# Fitting a nanobody to a response regulator surface

A protein surface that mixes oily and charged side chains sets a binder two tasks. Covering the oily patches releases water, which is usually favorable, but covering a charge is costly unless the binder supplies a polar partner. The target here, a response regulatory domain-containing protein from Pseudomonadota, presents such a mixture along a helix and a neighboring loop.

Target sequence: MGQFQLSSPTLVLVVEDDPILMMAMVEFVENAGCEPVEAYTVREAIEILETRTDIRTVFTDLDMRGSTAGMQMAVTIRDRWPPIELVMISSQPWDASQIPARGVVLGKPFDRRRIVAAIRKFAV

The starting binder is a nanobody of 116 residues: QLQLVESGGGLVQAGGSLRLSCTASGSTYVMGWFRQGPGKEREFVAVILGGSGRTYYVDSVKGRFTISRDNAKNTLYLQMNSLKSEDTAVYYCAALEFFGSEFSYWGKGTRVTVSS

Co-folded model of the target and the binder:
């Protein structure tokens, strides 16, 4: 029997304050063949990124409670930790000129297959 | 159009158990239970995902209620143990086709009355 080298799991940081939506987002990451790392607040997400060097994709909800600056926060995370790529979900429409490089925004409500495909494209 | 039919409600004494069922006319990704007590707004009880089987419960029922589903039969269950009078409500089966929206499909409800 020969030896096989397996790739390390691809980690995706999931940022979402609604536990029901987090549960679905985690499943989307797993269906994309990736390993989710959960953060229920922006502070938790930053703490994780400060201690982990193996995260290259952030999957985040731009509509998190009490924040209208979700896109600005997501871009700040991406810029502080290059080469992180952003998969973002939002209930608001975003013009193409507002979407940063290395980022995609997907609308609510979500087609499950579109979200899984977006994660695969950016994380794998 | 997806149809949801609940059954299993009834009168039960406090501390007792009851099992609710909900049969769906087709498969759905997310199914859950909600309830509306007398004079109260409808509240979330529990949800289960069809793929992973992951579950989430409102705090007041954790450890007492168990949600499950049988995907082959398109049937959702709620096992309710250690029932309290405050669990008295009409229980609604609900489903949603696309995650991130409100639950779009609702049953007519089944009444649960917990007496002391």
């Amino acid at each position: 029997m020969g030896q096989f080298q397996l790739s390390s799991p691809t980690l995706v940081l999931v940022v979402e304050d609604d536990p029901i939506l987090m549960m679905a987002m985690v499943e989307f990451v797993e269906n994309a063949g990736c390993e989710p790392v959960e953060a229920y607040t922006v502070r938790e997400a930053i703490e994780i990124l400060e201690t982990r060097t193996d995260i290259r994709t952030v999957f985040t909800d731009l509509d998190m409670r009490g924040s209208t600056a979700g896109m600005q926060m997501a871009v700040t995370i991406r810029d502080r930790w290059p080469p992180i790529e952003l998969v973002m979900i939002s209930s608001q429409p975003w013009d193409a000129s507002q979407i940063p490089a290395r980022g995609v925004v997907l609308g609510k409500p979500f087609d499950r297959r579109r979200i899984v495909a977006a994660i695969r494209k950016f994380a794998v | 159009q997806l149809q949801l039919v609940e059954s299993g409600g009834g009168l039960v004494q406090a501390g007792g158990s009851l099992r609710l069922s909900c049969t769906a006319s087709g498969s759905t990704y997310v199914m859950g239970w909600f309830r509306q007590g007398p004079g109260k707004e409808r509240e979330f009880v529990a949800v289960i995902l069809g793929g992973s089987g992951r579950t989430y419960y409102v705090d007041s029922v954790k450890g007492r209620f168990t949600i499950s589903r049988d995907n082959a039969k398109n049937t959702l269950y709620l096992q309710m143990n250690s029932l309290k009078s405050e669990d008295t409500a009409v229980y609604y089966c609900a489903a949603l086709e696309f995650f991130g929206s409100e639950f779009s499909y609702w049953g007519k409800g089944t009444r649960v009355t917990v007496s002391s």

All structures and outcomes here are computed, with each effect drawn from a comparison of predicted interfaces and none measured. Numbering runs sequentially along each chain and follows no antibody scheme. Each step edits the best design so far, called the reference.

In the starting model, the binder's F44 and V47 rest on target I20, while its L49, R54 and Y56 gather around target M23. Binder Y29 and S52 hydrogen-bond to target E27, and binder R54 pairs with target E30. From CDR3, the third binding loop, F98 meets target F110 and F99 meets target A24.

## CDR3 and its neighbors

Step 1 introduces V30I+F98D, a predicted improvement for binding. In CDR1, the binder's V30 has no lasting contact, whereas the larger isoleucine just reaches target A24. In CDR3, aspartate gives up the packing of F98 on target F110 and finds no regular partner. These contacts do not readily explain the gain, and neither edit can be credited alone. Both enter the reference.

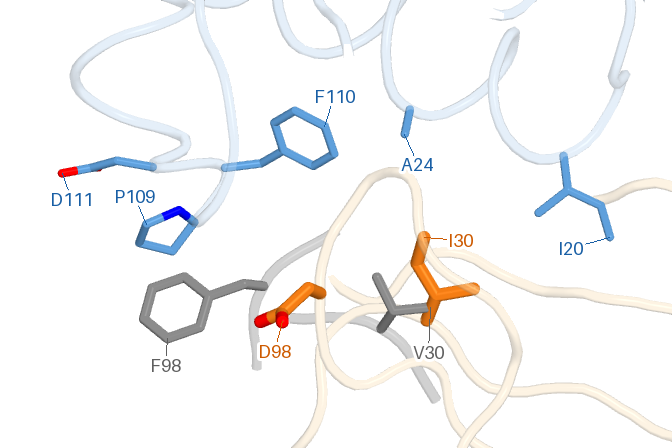
V30I+F98D near target I20, A24 and F110, with old side chains in gray, new ones in orange and target residues in blue. These views use one predicted model apiece and draw its polar contacts as dashes; the discussion ignores those that don't recur across predictions.

Step 2 assesses L96M, and the variant is predicted to bind more strongly than the reference. Leucine at this CDR3 position makes no consistent contact, while methionine grazes target I20. A flexible, unbranched side chain may settle more easily against that oily residue, though so light a touch is thin evidence. M96 is kept.

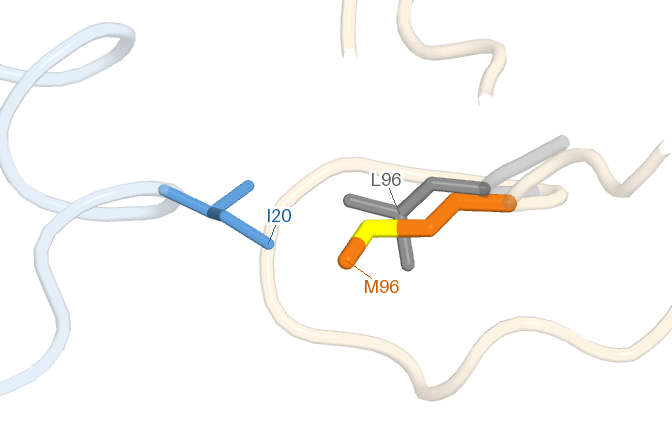
L96M beside target I20.

For step 3, the model suggests that F99Y leaves affinity lower than before. In the current reference, binder F99 lies among target L21, A24, M25, F28, I89, F110 and I115, a thoroughly hydrophobic pocket. Tyrosine packs only against target F110 and D111, with a hydrogen bond between its backbone and that of F110. Its hydroxyl is probably costly to bury among nonpolar groups, which would keep the ring from seating deeply. F99 stays.

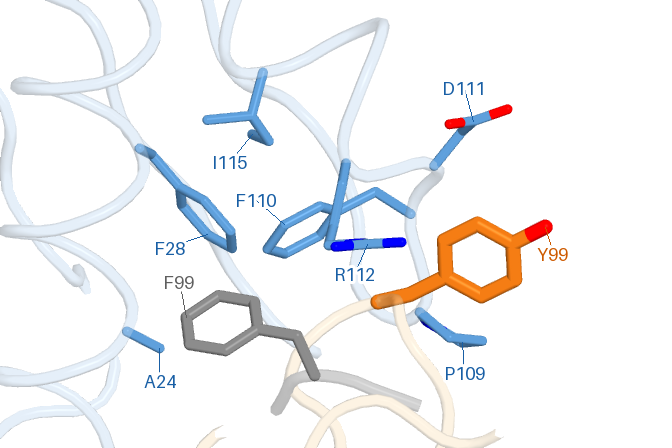
F99Y with target A24, F28, F110, D111 and I115.

## CDR1 and the surface around target E27

Step 4, Y29I, places predicted binding far below the reference. The binder's tyrosine does two jobs, hydrogen-bonding to target E27 and lying against E27, F28 and R112. Isoleucine, shorter and without a polar tip, sustains neither, which likely accounts for the drop. The salt bridge from binder R54 to target E27 also disappears, and a new backbone hydrogen bond between binder F99 and target F110 does not compensate.

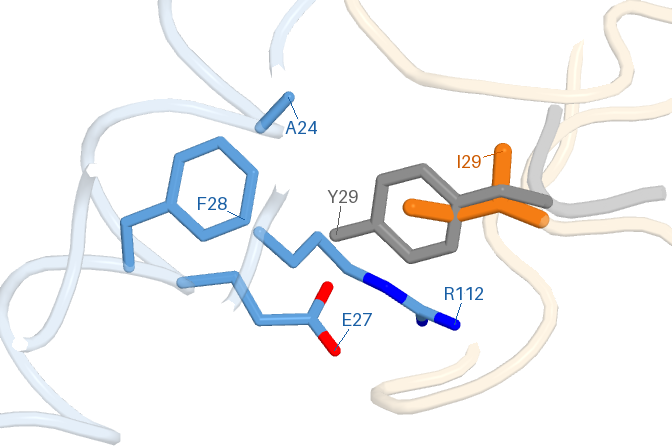
Y29I facing target E27, F28 and R112.

Introduced in step 5, Y29D is a large setback for modelled binding. Aspartate forms a salt bridge with target R112 but surrenders the ring's packing and the hydrogen bond to E27. Elsewhere, binder L49, R54 and F99 lose their contacts with target A24, E27 and L21, respectively. A matched charge appears to be a poor exchange for a ring that spans several neighbors.

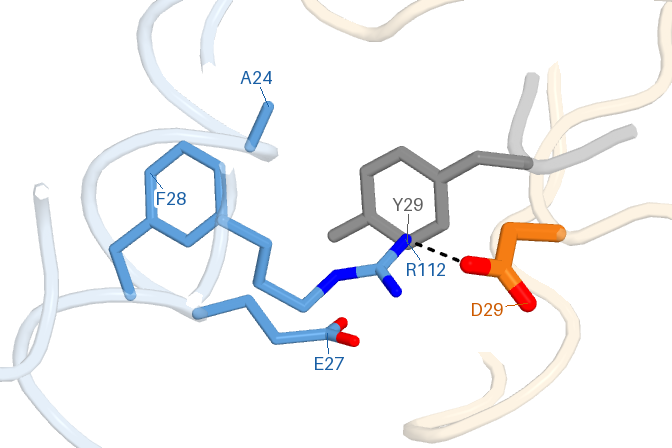
Y29D with target E27, F28 and R112.

Step 6 tests Y29P+S52V, which is expected to bind far less strongly than the reference. Proline makes no lasting contact in place of the tyrosine. In CDR2, binder S52 hydrogen-bonds to target E27 through both backbone and side chain, whereas valine only brushes it. Binder R54 also lets go of E27, and F99 loses target L21 and M25. Stripping the glutamate of its partners is a plausible cost, but the two edits' shares cannot be separated. The reference keeps Y29 and S52.

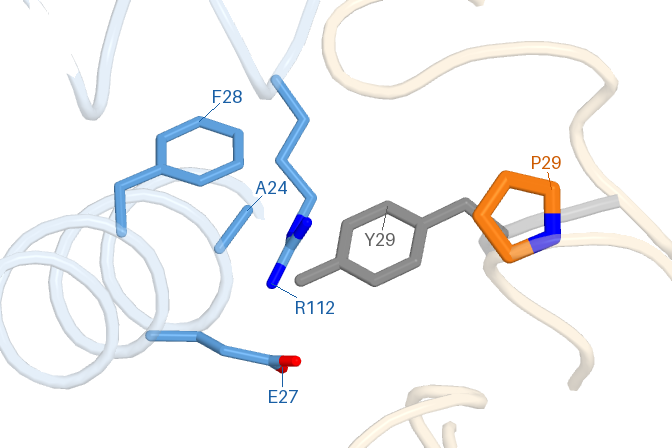
Y29P near target A24, E27, F28 and R112.

## CDR2 along the target helix

In step 7, the model suggests that T55L+Y56E leaves affinity about where it was. Binder position 55 skims target M23 with either side chain. Y56 covers target P19 and M23, while glutamate keeps only a light touch on M23, and the bridge from binder R54 to target E27 opens. The ring at 56 may therefore matter less than its contacts suggest. Neither edit is carried forward.

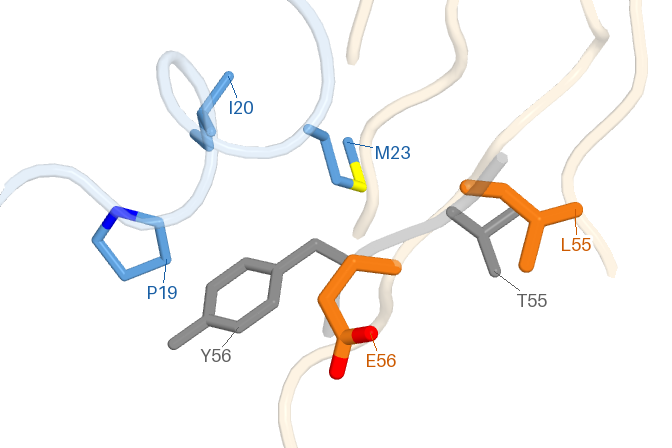
T55L+Y56E beside target P19, I20 and M23.

Against the target, the R54H variant of step 8 is predicted to perform worse than the reference. Both side chains lie against target M23, but only arginine forms salt bridges with target E27 and E30. Histidine is shorter and mostly uncharged at neutral pH, so the loss probably reflects a poorer match to this acidic stretch of helix. R54 remains.

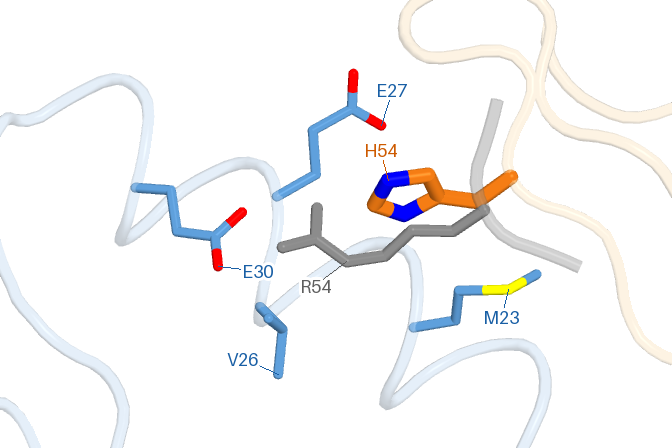
R54H with target M23, V26, E27 and E30.

## The target loop and the rim around R112

Step 9, G100S+S101D, puts computed binding above the reference. In CDR3, G100 lightly touches target L21 and F110, and serine does the same with L21 and P109. S101 has no regular partner, while aspartate just reaches target L21 and K108. The clearer change is nearby, where binder D98 now packs against target R112 and forms a salt bridge with it. Together the edits may favor a loop shape that presents D98 to the arginine. Both join the reference.

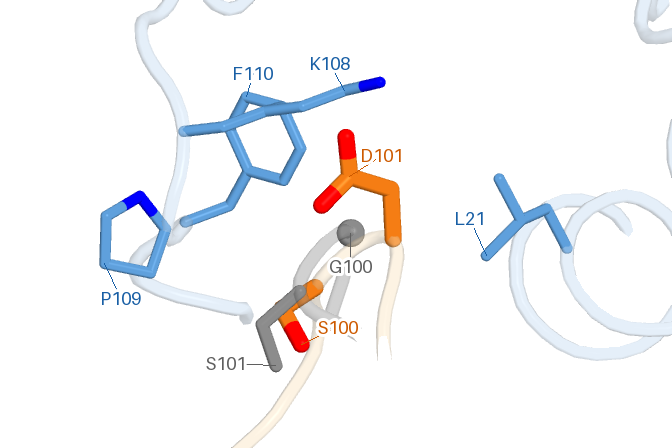
G100S+S101D near target L21, K108, P109 and F110.

Step 10 introduces G51M+F103Q, a large predicted setback. Binder G51 only grazes target E27, whereas methionine leans on target R112. Position 103 has no consistent contact before or after. The whole binder shifts: I30 gains packing on target I20 and A24, and M96 on L21, but Y29 leaves target F28, and F44 and V47 leave I20. The new arrangement seems a poorer fit, and either edit could be responsible.

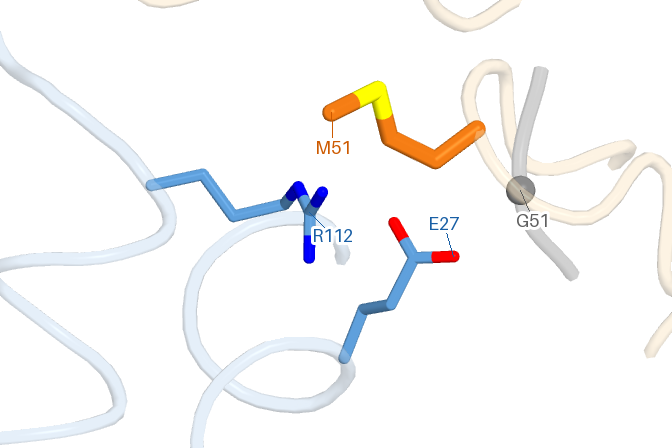
G51M with target E27 and R112.

Step 11 assesses Y29I+S104D, and modelled binding is far weaker than for the reference. Isoleucine again loses the tyrosine's hold on target E27, F28 and R112, while binder position 104 has no stable contact in either form. Binder D98 parts from target R112, and F99 from I115. Binder V47 and D101 gain some packing, but D101 also approaches the like charge of target D61. Given step 4, the missing tyrosine is the likeliest cause.

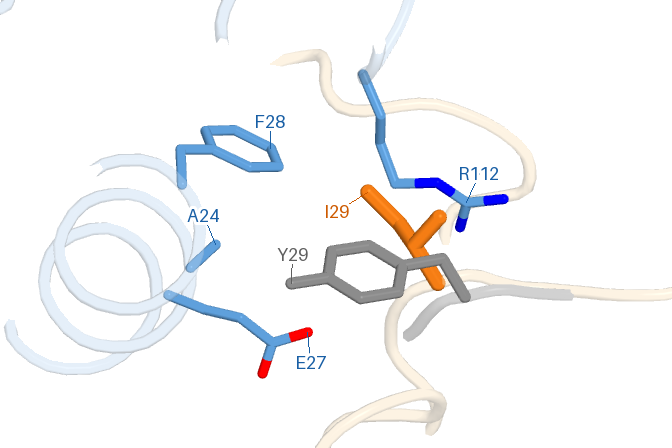
Y29I beside target A24, E27, F28 and R112.

For step 12, the model suggests that Y29I alone leaves affinity far lower than before. The variant cannot be placed reliably on the target, so its contacts are unknown. Still, the edit is isolated here, and the CDR3 changes of step 9 evidently do not make the tyrosine's hydrogen bond and packing dispensable.

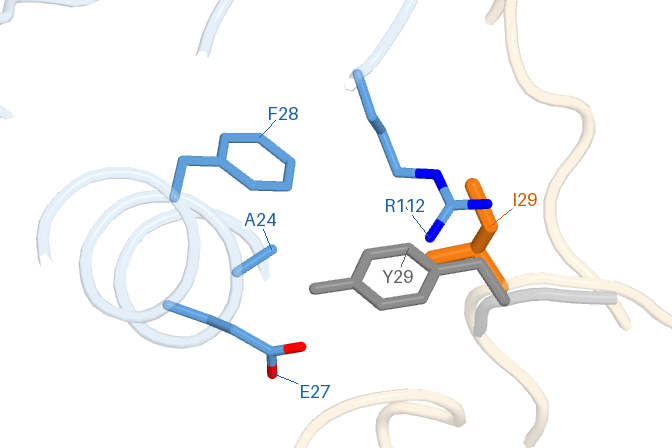
Y29I laid onto the earlier design's pose, with target E27, F28 and R112.

In step 13, Y29I+G51E is predicted to perform far worse than the reference. Binder I29 has no lasting partner. Glutamate at 51 reaches further than glycine and bridges to target R112, but also sits near the negative E27. Binder S52 loses its backbone hydrogen bond to E27, and L49 and D98 lose packing, though V47 and F103 gain some. As in step 5, a salt bridge to R112 seems unable to replace the tyrosine. The reference is still the design from step 9.

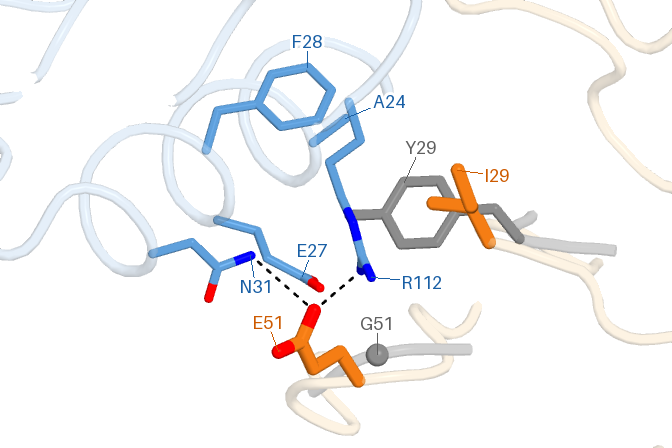
Y29I+G51E with target E27, F28, N31 and R112.

## The patch around target M23 and the pocket beside it

Step 14, T55I+Y56N, comes out roughly level with the reference in predicted binding. Isoleucine skims target M23 as threonine does, and asparagine keeps the packing of Y56 on M23 but not on P19. Binder V47 and F103 pick up target M23 and I20, while L49 loses A24 and R54 loses its bridge to E27. Together with step 7, this suggests a tolerant edge of the interface. The edits are not retained.

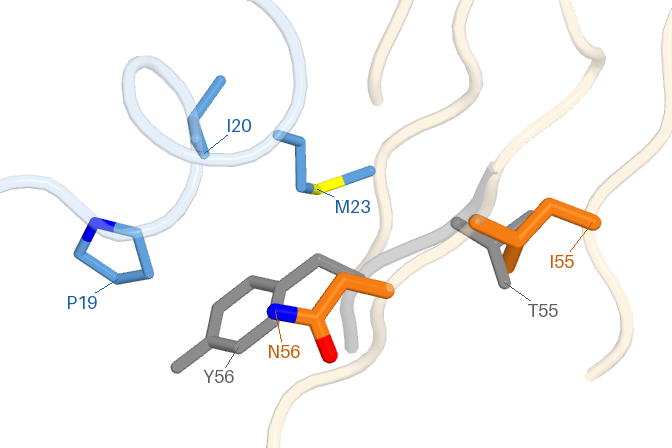
T55I+Y56N near target P19, I20 and M23.

Introduced in step 15, L49I+F99Y is a large setback for computed binding. In the reference, binder L49 lies across target M23, A24 and E27, and F99 fills the hydrophobic pocket while bonding to the backbone of target F110. The variant has no dependable pose to compare. F99Y is already unfavorable alone in step 3, and isoleucine's branching near the backbone may add to the cost, but L49I is never tested by itself.

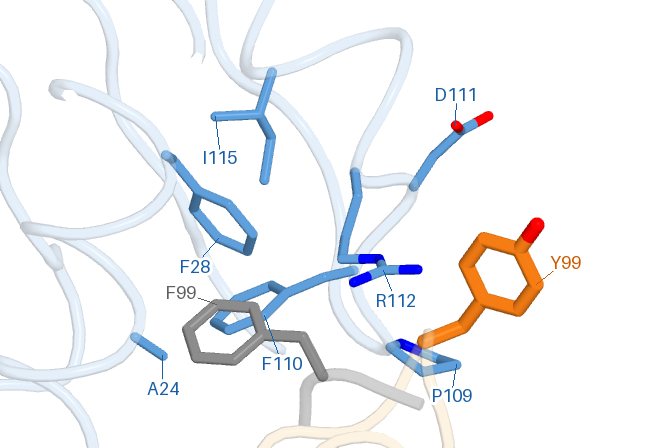
F99Y beside target F28, F110, R112 and I115.

Step 16 tests R54Y+F99H, which is expected to bind far less strongly than the reference. No trustworthy placement emerges, so any explanation rests on chemistry. Tyrosine lacks the charge with which binder R54 engages target E27 and E30, and histidine offers polar nitrogens to the oily pocket that F99 occupies. Either or both could contribute, and neither is kept.

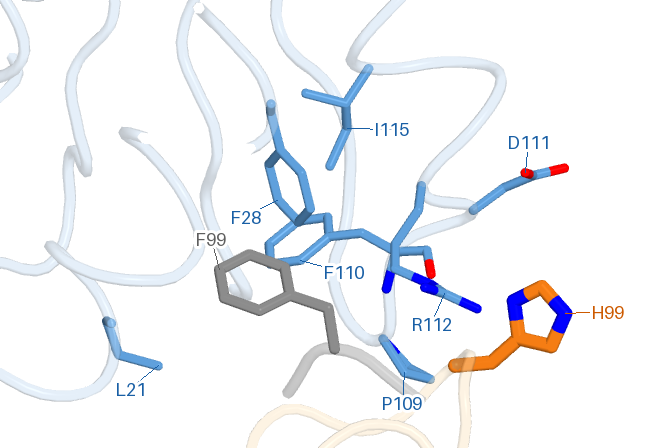
F99H laid onto the earlier design's pose, with target L21, F28, F110 and I115.

## The charged borders of the site

For step 17, the model suggests that G51E leaves affinity about unchanged. Where glycine merely brushes target E27, glutamate gains a salt bridge with target R112 and brings its own negative charge close to E27. Binder R54 loses its bridge to E27 as well, so gains and costs may cancel. The edit is dropped, but it points to Y29I as the main source of the loss in step 13.

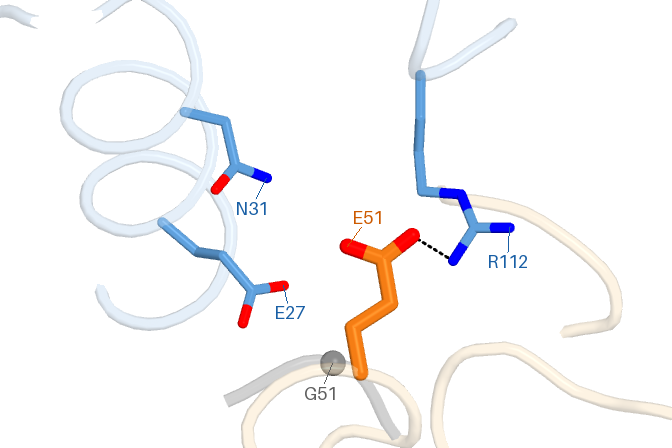
G51E with target E27, N31 and R112.

Against the target, D98E+D101Y in step 18 is predicted to perform about on par with the reference. Binder E98 keeps the packing and salt bridge with target R112 and adds a hydrogen bond to its backbone, but comes near the negative D111. Where D101 only grazes the target, tyrosine lies against target L21, D61, D63, S90, S91 and F110, hydrogen-bonding to D61 and the backbone of I89. Meanwhile binder Y29 loses packing on target E27, R54 its bridge to E27, and F99 its contact with I115. Those losses, and the cost of covering acidic groups, may offset the larger footprint. The reference stands.

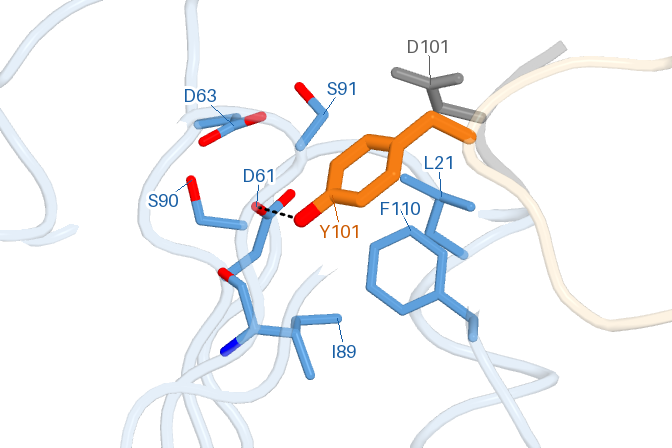
D101Y among target L21, D61, D63, I89, S90, S91 and F110.

## What this target asks of a binder

The best design overall is the one from step 9, carrying V30I+L96M+F98D+G100S+S101D. Its predicted binding is far better than that of the starting nanobody, with moderate confidence in the modelled interface.

Final sequence: QLQLVESGGGLVQAGGSLRLSCTASGSTYIMGWFRQGPGKEREFVAVILGGSGRTYYVDSVKGRFTISRDNAKNTLYLQMNSLKSEDTAVYYCAAMEDFSDEFSYWGKGTRVTVSS

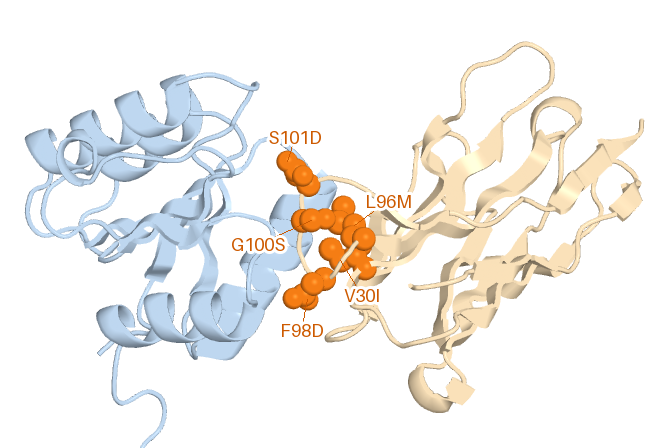
The whole final complex, with the target in pale blue, the binder in pale orange and side chains that differ from the start as orange spheres.

The predictions favor two aromatic anchors with different chemistry. Binder position 29 does best with tyrosine, which packs against target F28 and R112 while hydrogen-bonding to E27. Position 99 does best with phenylalanine, whose nonpolar ring suits the pocket lined by target L21, M25, F28, I89, F110 and I115.

Around these anchors, the models favor a long, positive side chain at binder position 54, facing target E27 and E30. Its bridge to E27 disappears in several neutral variants, so the bridge to E30 may matter more. The favored design also keeps S52 as a polar partner for E27, and F44, V47 and L49 as hydrophobic cover for the helix, although none is tested alone. M96 is favored in its own right, while I30 with D98, and S100 with D101, are supported only as pairs.

The predictions argue against replacing the ring at 29, adding polarity at 99 or removing the charge at 54, and against the combination G51M+F103Q. Positions 55 and 56 tolerate the paired changes tried, and extra contacts at the charged borders bring no predicted gain in the variants where they come with like-charge neighbors and lost contacts elsewhere.